# Recognizing a helix and sheet surface on an archaeal adenylate cyclase

A protein surface that mixes charged and nonpolar groups sets a binder two tasks at once: to cover the nonpolar side chains, and to compensate any polar group that loses water in the process. The site considered here, where a helix lies beside β-strands on a class IV adenylate cyclase from Archaea, is such a surface.

Target sequence: MLEIEAKARVRDLSEIEEKLVELKAEFIKEEEQEDLYFNHACRDFSKTDEALRLRKVGEKTFLTYKGAKIEKLTKTREEYEVEVDNFNNAKKILEKLGFKEVVKVKKKRRYFRLKEYLVYLDEVQKLGSFVEIEKKANEYDPKELIEFLKALGAEDIERRSYLELLLSESL

Starting minibinder, 80 residues: MSAELRAEILAEIRRLIAKYGADPDLRLFMRVSKYKNGRGFLRFAYQRGDEISSKYIAKLEPADAEEMKAVGEELIREAQ

Structure prediction before any mutation:
């Protein structure tokens, strides 16, 4: 399944929410997410542009695989996600298989819906504020997603994932 | 917050309570989203089963938004 999405860096998320209010967007929820990203010596995800993540949200845990980006304008990727019932055991299983934790991403995310788009307002620890949009469609135009971000006032397009950004800072 | 804005917010909360409060299947409550930049977004929420919908009311300073959330919750309790 393709995760059709684009992201932009912003200075002030409250201004983006003001725009969403003007456009009659529906607020869905707010949550805090803690993501552990893993890599493997025998399959270096930094070279293949892949990602493997355990996400903790309250009492829920999700195991997610993301494939390489499939085009140049957005961060659209193949994605598979399952809920797992034990964070610690999932982490130990990955470690016993040779995976190692490389980055932890902590963020607060607010979810909005506007037409066929999901809009995420992210406050990301160490990285700042971002707007991310996701579209559920079999067909899409990457330029459409970019234009939608611009319409929200989010013109500083960021194609790098939070994982990529945090790895670049540690260097 | 000005007395005029406070009165407008109260009037809107009461209007929404009147609109949605007659439906026994709806649970009514207030929400606030707060940002580090000193802004709070006050909303009126109504829930049917697992589906939650929200109506935007006002953008306020966080402390004022929390005050009006508490006032709105009290108005909801009084109406039930």
């Amino acid at each position: 399944m393709l995760e059709i999405e684009a992201k932009a860096r912003v200075r002030d998320l409250s201004e983006i929410e003001e725009k969403l209010v003007e456009l009659k967007a529906e607020f869905i929820k707010e949550e805090e997410q803690e993501d552990l990203y893993f890599n493997h010596a025998c399959r270096d995800f930094s070279k293949t542009d892949e990602a493997l993540r355990l996400r903790k949200v309250g009492e829920k845990t999700f195991l997610t695989y993301k494939g390489a980006k499939i085009e140049k304008l957005t961060k659209t990727r193949e994605e598979y996600e399952v809920e797992v019932d034990n964070f610690n055991n999932a982490k130990k299983i990955l470690e016993k298989l040779g995976f190692k934790e490389v980055v932890k991403v902590k963020k607060k995310r607010r979810y909005f819906r506007l037409k066929e788009y999901l809009v995420y307002l992210d406050e990301v620890q160490k990285l700042g504020s971002f707007v991310e949009i996701e579209k559920k469609a079999n067909e899409y135009d990457p330029k459409e997603l970019i234009e939608f971000l611009k319409a929200l006032g989010a013109e500083d397009i960021e194609r790098r994932s939070y994982l990529e950004l945090l790895l670049s800072e540690s260097l | 917050m000005s007395a005029e804005l406070r009165a407008e917010i109260l009037a809107e909360i009461r209007r929404l309570i009147a609109k949605y409060g007659a439906d026994p299947d709806l649970r009514l409550f207030m929400r606030v989203s707060k940002y580090k930049n000193g802004r709070g977004f006050l909303r009126f929420a109504y829930q049917r089963g697992d589906e939650i919908s929200s109506k935007y009311i006002a953008k306020l300073e966080p402390a004022d938004a929390e005050e009006m959330k508490a006032v709105g919750e009290e108005l909801i309790r009084e109406a039930q």

The structures are predicted, and every verdict on binding is computed from their interfaces rather than measured. The designs form a ranked series, each carrying one mutation and compared with the template, meaning the best design so far. The first template is the starting minibinder, which cannot be placed on the target with confidence.

## 1. Tyrosine 35 to threonine

Built from the starting template, the tyrosine 35 to threonine variant is the weaker predicted binder. A large aromatic side chain on the binder's first strand becomes a short, branched one. Neither design docks reliably, so contacts cannot explain the loss.

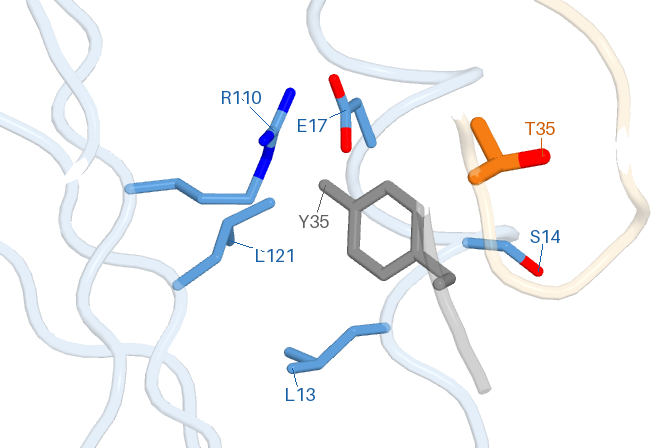
Tyrosine 35 to threonine, with the old side chain gray, the new one orange, and target Leu13, Ser14, Glu17, Arg110 and Leu121 blue. Throughout, dashed lines are the polar contacts of just the one model drawn; the text counts only contacts that most of the models share.

## 2. Serine 54 to threonine

The predicted consequence of serine 54 to threonine is weakened binding. The mutation keeps a hydroxyl on the binder's third strand and adds a methyl group. With no dependable model of either complex, the cause stays open.

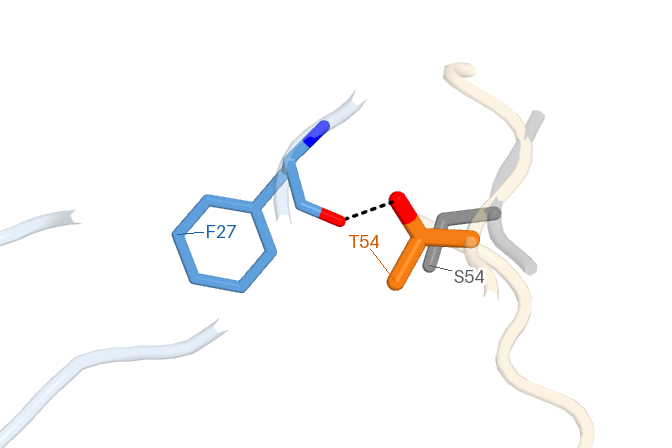
Serine 54 to threonine, shown with target Phe27.

## 3. Tyrosine 56 to isoleucine

The expected effect of tyrosine 56 to isoleucine on affinity is detrimental. The third strand gives up a ring and its hydroxyl for a smaller aliphatic group. Placement remains uncertain, so no particular contact can be blamed.

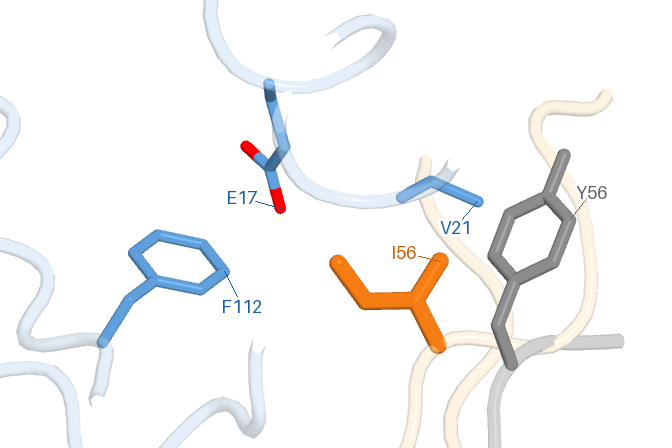
Tyrosine 56 to isoleucine, with target Glu17, Val21 and Phe112.

## 4. Serine 33 to aspartate

Made from the same template, the serine 33 to aspartate variant is modelled as the weaker binder. A new negative charge on the first strand may suit a glutamate-rich site poorly, though without a settled pose this is conjecture.

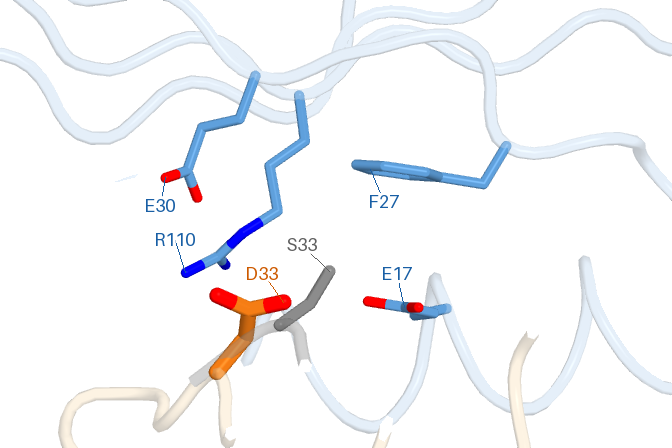
Serine 33 to aspartate, with target Glu17, Phe27, Glu30 and Arg110.

## 5. Arginine 31 to leucine

Changing arginine 31 to leucine greatly strengthens predicted binding. The binder now takes a well-defined position, with Leu31 on its first strand resting against target Phe27. Leucine can cover an aromatic ring without the cost of stripping water from a charge, which plausibly explains its advantage. This design becomes the template.

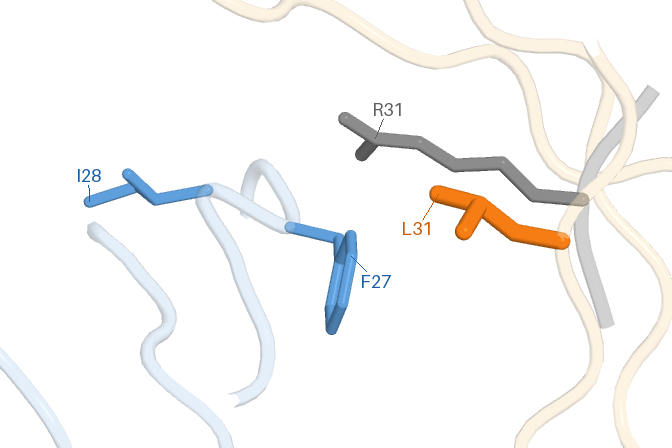
Arginine 31 to leucine, with target Phe27 and Ile28.

## 6. Serine 54 to valine

Essentially no effect on affinity is expected from serine 54 to valine. Binder Ser54 hydrogen-bonds to the backbone of target Phe27, whereas valine makes nonpolar contact with that residue. One interaction appears to compensate for the other, and the template keeps serine.

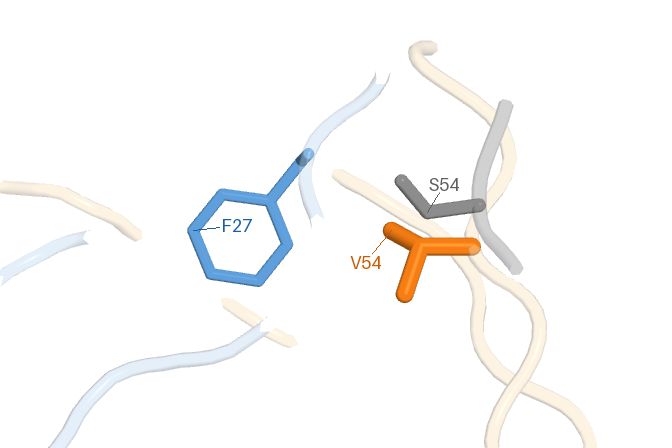
Serine 54 to valine, shown with target Phe27.

## 7. Tyrosine 56 to lysine

Derived from the Leu31 template, the tyrosine 56 to lysine variant is by far the weaker predicted binder. Binder Tyr56 lies against Val21 on the target helix, and with lysine the complex is no longer reliably defined. A flexible, charged chain is probably a poor cover for this nonpolar spot.

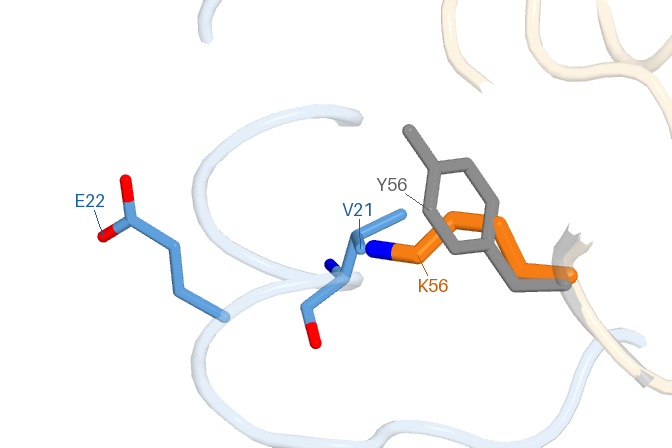
Tyrosine 56 to lysine, overlaid on the template's pose, with target Val21 and Glu22.

## 8. Tyrosine 56 to isoleucine

On the Leu31 template, the computed consequence of tyrosine 56 to isoleucine is greatly weakened binding. The ring that meets target Val21 is gone, and the docking becomes uncertain. Since isoleucine is nonpolar, hydrophobicity alone seems insufficient; the reach or flat face of tyrosine may matter.

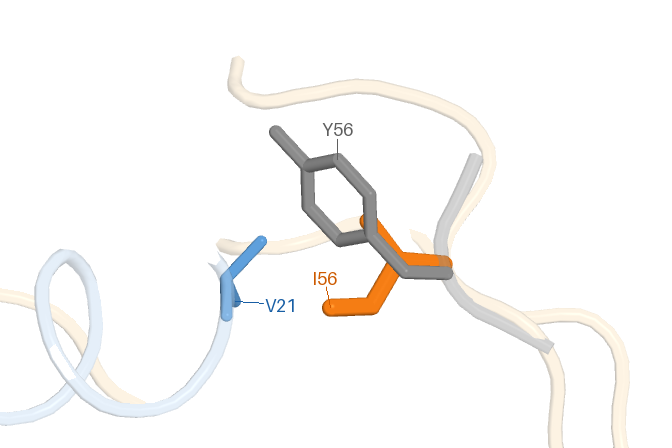
Tyrosine 56 to isoleucine, overlaid on the template's pose, with target Val21.

## 9. Arginine 39 to lysine

Arginine 39 to lysine has no appreciable effect on predicted affinity. From the second strand, Arg39 touches and hydrogen-bonds to target Ser14 and forms a salt bridge with target Glu18. Lysine only grazes Ser14. The lost interactions apparently contribute little net energy, as is common where water competes for polar groups. The template retains arginine.

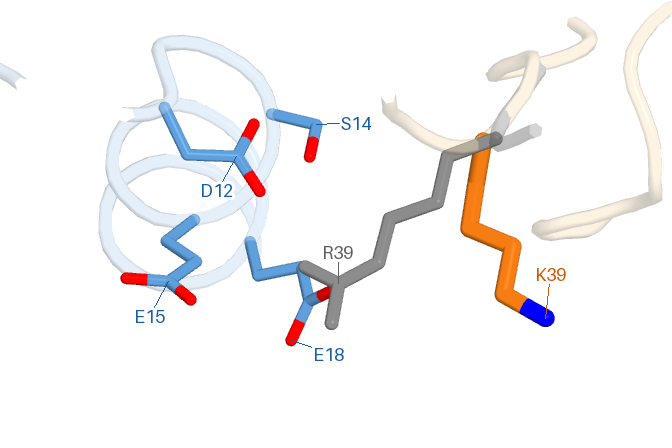
Arginine 39 to lysine, with target Asp12, Ser14, Glu15 and Glu18.

## 10. Phenylalanine 41 to serine

Set against the template, the phenylalanine 41 to serine variant is predicted to be much the weaker binder. Phe41, on the second strand, spreads across Ser14, Glu17, Glu18 and Val21 of the target helix. Serine is presumably too small to cover that patch, and no trustworthy pose remains.

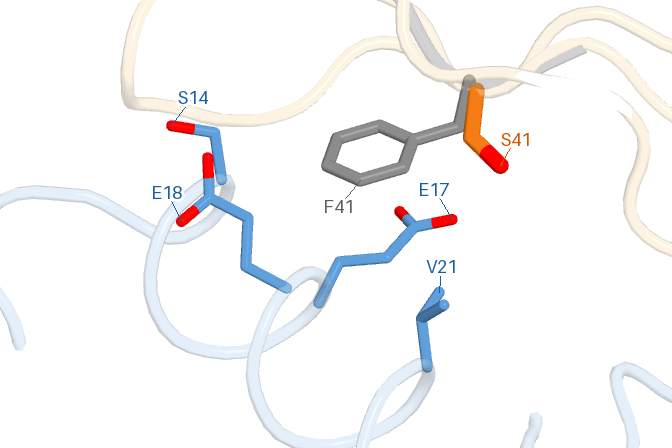
Phenylalanine 41 to serine, overlaid on the template's pose, with target Ser14, Glu17, Glu18 and Val21.

## 11. Phenylalanine 41 to asparagine

The modelled consequence of phenylalanine 41 to asparagine is sharply weakened binding. An amide could in principle hydrogen-bond to the target helix, yet the binder again loses its defined position. Both replacements suggest a need for broad nonpolar surface, which can meet target Val21 and the methylene groups of the nearby glutamates.

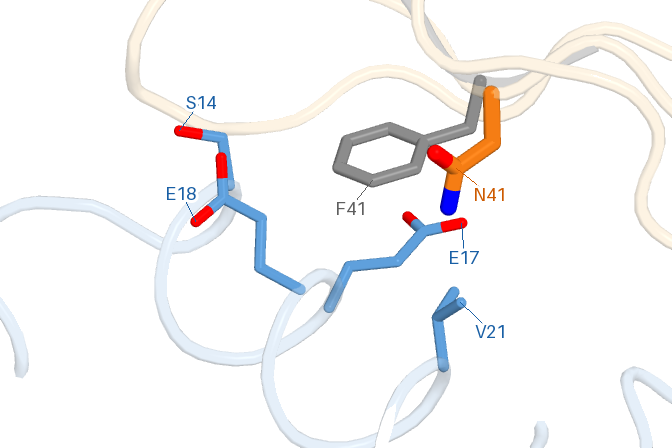
Phenylalanine 41 to asparagine, overlaid on the template's pose, with target Ser14, Glu17, Glu18 and Val21.

## 12. Tyrosine 35 to phenylalanine

The expected effect of tyrosine 35 to phenylalanine on affinity is severely detrimental. Binder Tyr35 nestles among target Leu13, Ser14, Glu17 and Arg110 and hydrogen-bonds to Glu17. Phenylalanine lacks only the hydroxyl, yet the variant cannot be placed reliably. A likely reading is that a ring covering this carboxylate must also supply it with a hydrogen bond.

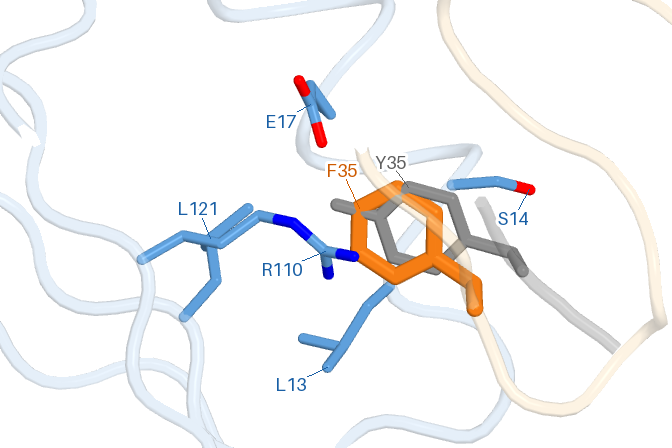
Tyrosine 35 to phenylalanine, with target Leu13, Ser14, Glu17, Arg110 and Leu121.

## 13. Tyrosine 35 to asparagine

Built from the same template, the tyrosine 35 to asparagine variant is a far weaker predicted binder. Its docking is uncertain too. Asparagine can donate a hydrogen bond, but probably lacks the length and bulk to engage target Glu17 and its neighbours as tyrosine does. Together, threonine, phenylalanine and asparagine suggest that ring and hydroxyl are both needed.

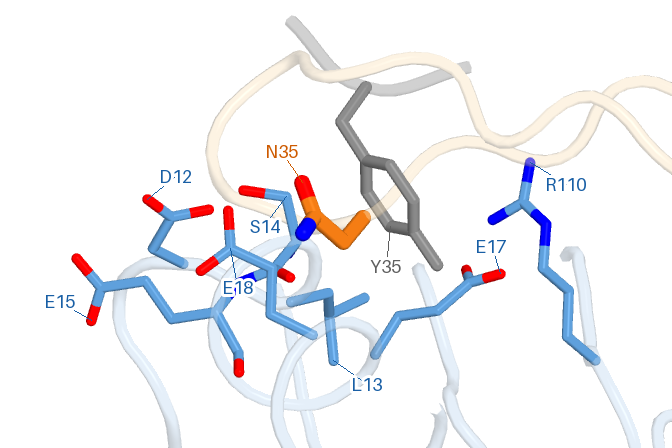
Tyrosine 35 to asparagine, overlaid on the template's pose, with target residues including Leu13, Ser14, Glu17 and Arg110.

## 14. Lysine 59 to histidine

Changing lysine 59 to histidine greatly weakens computed binding. Lys59, on the third strand, lies along target Glu18 and forms a salt bridge with it. Histidine is shorter and mostly uncharged at neutral pH, so loss of that pairing may be why the pose becomes doubtful.

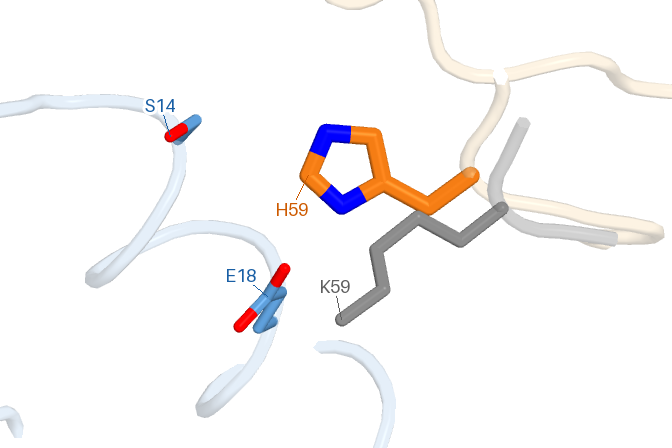
Lysine 59 to histidine, with target Ser14 and Glu18.

## 15. Lysine 34 to leucine

The predicted effect of lysine 34 to leucine on affinity is beneficial. This first-strand position makes a backbone hydrogen bond to target Arg110 both before and after, so the contacts do not explain the gain. Leucine might steady the strand or remove repulsion near the arginine. The mutation joins Leu31 in the template.

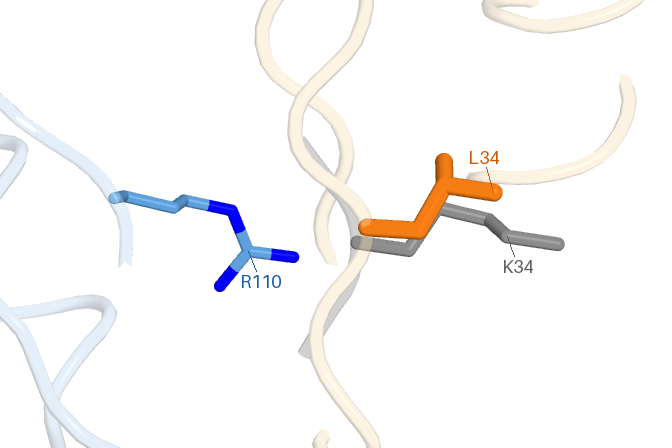
Lysine 34 to leucine, shown with target Arg110.

## 16. Tyrosine 56 to valine

Made from the template carrying Leu31 and Leu34, the tyrosine 56 to valine variant is the weaker predicted binder. Valine still touches target Val21, but probably covers it less fully than the ring does. The loss is milder than in designs 7 and 8, although the different template prevents a direct comparison.

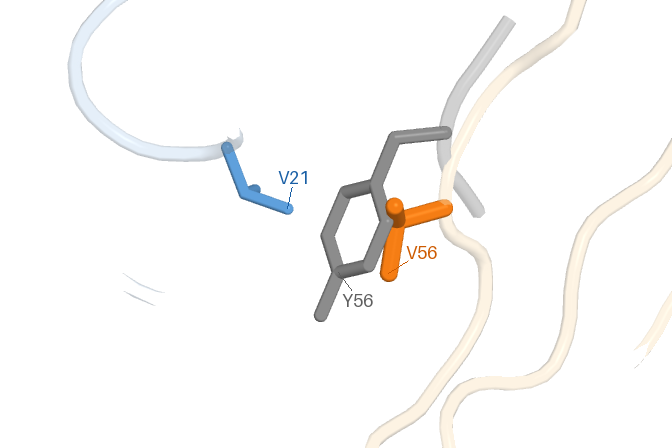
Tyrosine 56 to valine, shown with target Val21.

## 17. Lysine 59 to arginine

The computed consequence of lysine 59 to arginine is preserved binding. Arginine keeps both the close contact and the salt bridge with target Glu18. Read alongside histidine, this suggests that the position needs a long, positively charged side chain. Lysine stays in the template.

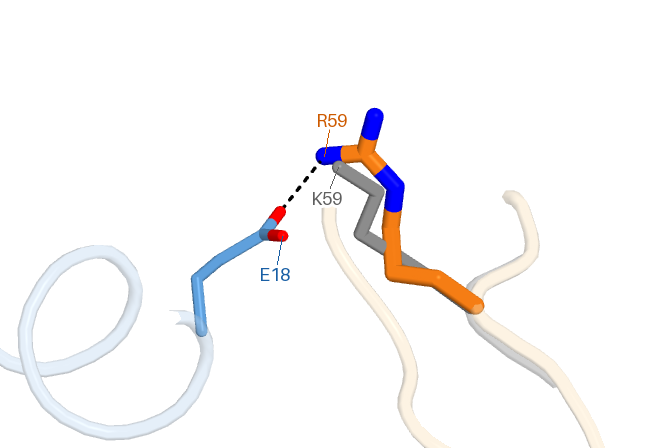
Lysine 59 to arginine, shown with target Glu18.

## 18. Arginine 43 to tyrosine

The expected effect of arginine 43 to tyrosine on affinity is strongly beneficial. Arg43, on the second strand, forms a salt bridge with target Glu17 and leans on target Phe27. Tyrosine hydrogen-bonds to Glu17 instead, keeps the Phe27 contact and also reaches target Val21. Its ring seems to join the nonpolar parts of helix and strand while its hydroxyl satisfies the carboxylate.

The surrounding contacts adjust as well. Binder Ser33 shifts its packing from target Arg110 to Phe27, and binder Phe41 no longer touches target Ser14. Binder Ile52 gains contact with target Ile28 and a backbone hydrogen bond to target Arg113. These shifts may share in the gain, and the mutation is kept.

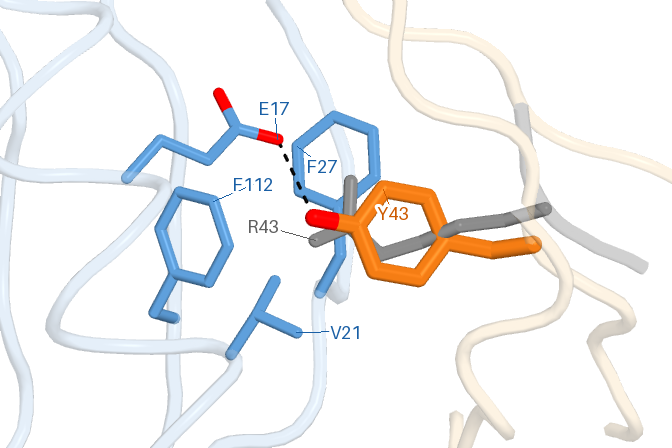
Arginine 43 to tyrosine, with target Glu17, Val21, Phe27 and Phe112.

## What the target asks of a binder

The best design of the series combines arginine 31 to leucine, lysine 34 to leucine and arginine 43 to tyrosine. It has a confidently modelled interface and far stronger predicted binding than the starting minibinder.

Final sequence: MSAELRAEILAEIRRLIAKYGADPDLRLFMLVSLYKNGRGFLYFAYQRGDEISSKYIAKLEPADAEEMKAVGEELIREAQ

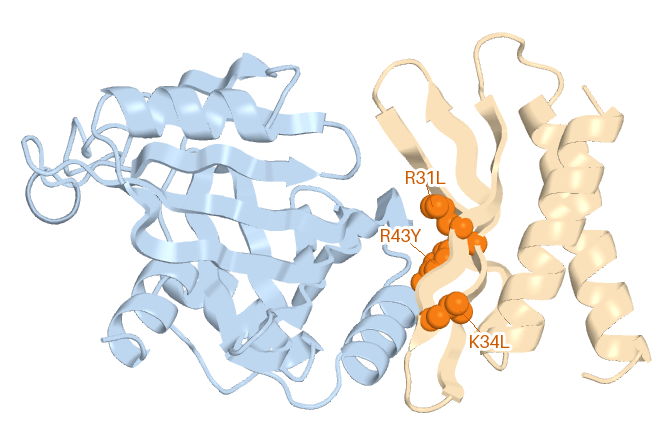
The whole final complex, with the target pale blue, the binder pale orange, and side chains that differ from the start as orange spheres.

The predictions favor a binder sheet that lays aromatic side chains along the target helix. Binder Phe41 and Tyr56 cover target Val21, while binder Tyr35 and Tyr43 combine packing with hydrogen bonds to target Glu17. Leucine is favored over arginine at binder position 31, facing target Phe27, and over lysine at position 34, where the contact runs through the backbone.

Around this core, the predictions favor lysine or arginine at binder position 59 to pair with target Glu18. Binder position 39 tolerates lysine, and position 54 tolerates valine, although threonine there fares worse in the starting design. Further hydrogen bonds link binder Ser33 to target Glu17 and Arg110, binder Asn37 to target Asp12 and Ser14, and binder Ser53 to target Glu26, but their individual worth is not established.

The changes to avoid in the binder, on these predictions, are nonaromatic replacements at positions 35, 41 and 56, loss of the hydroxyl at 35, histidine at 59 and, less certainly, a negative charge at 33.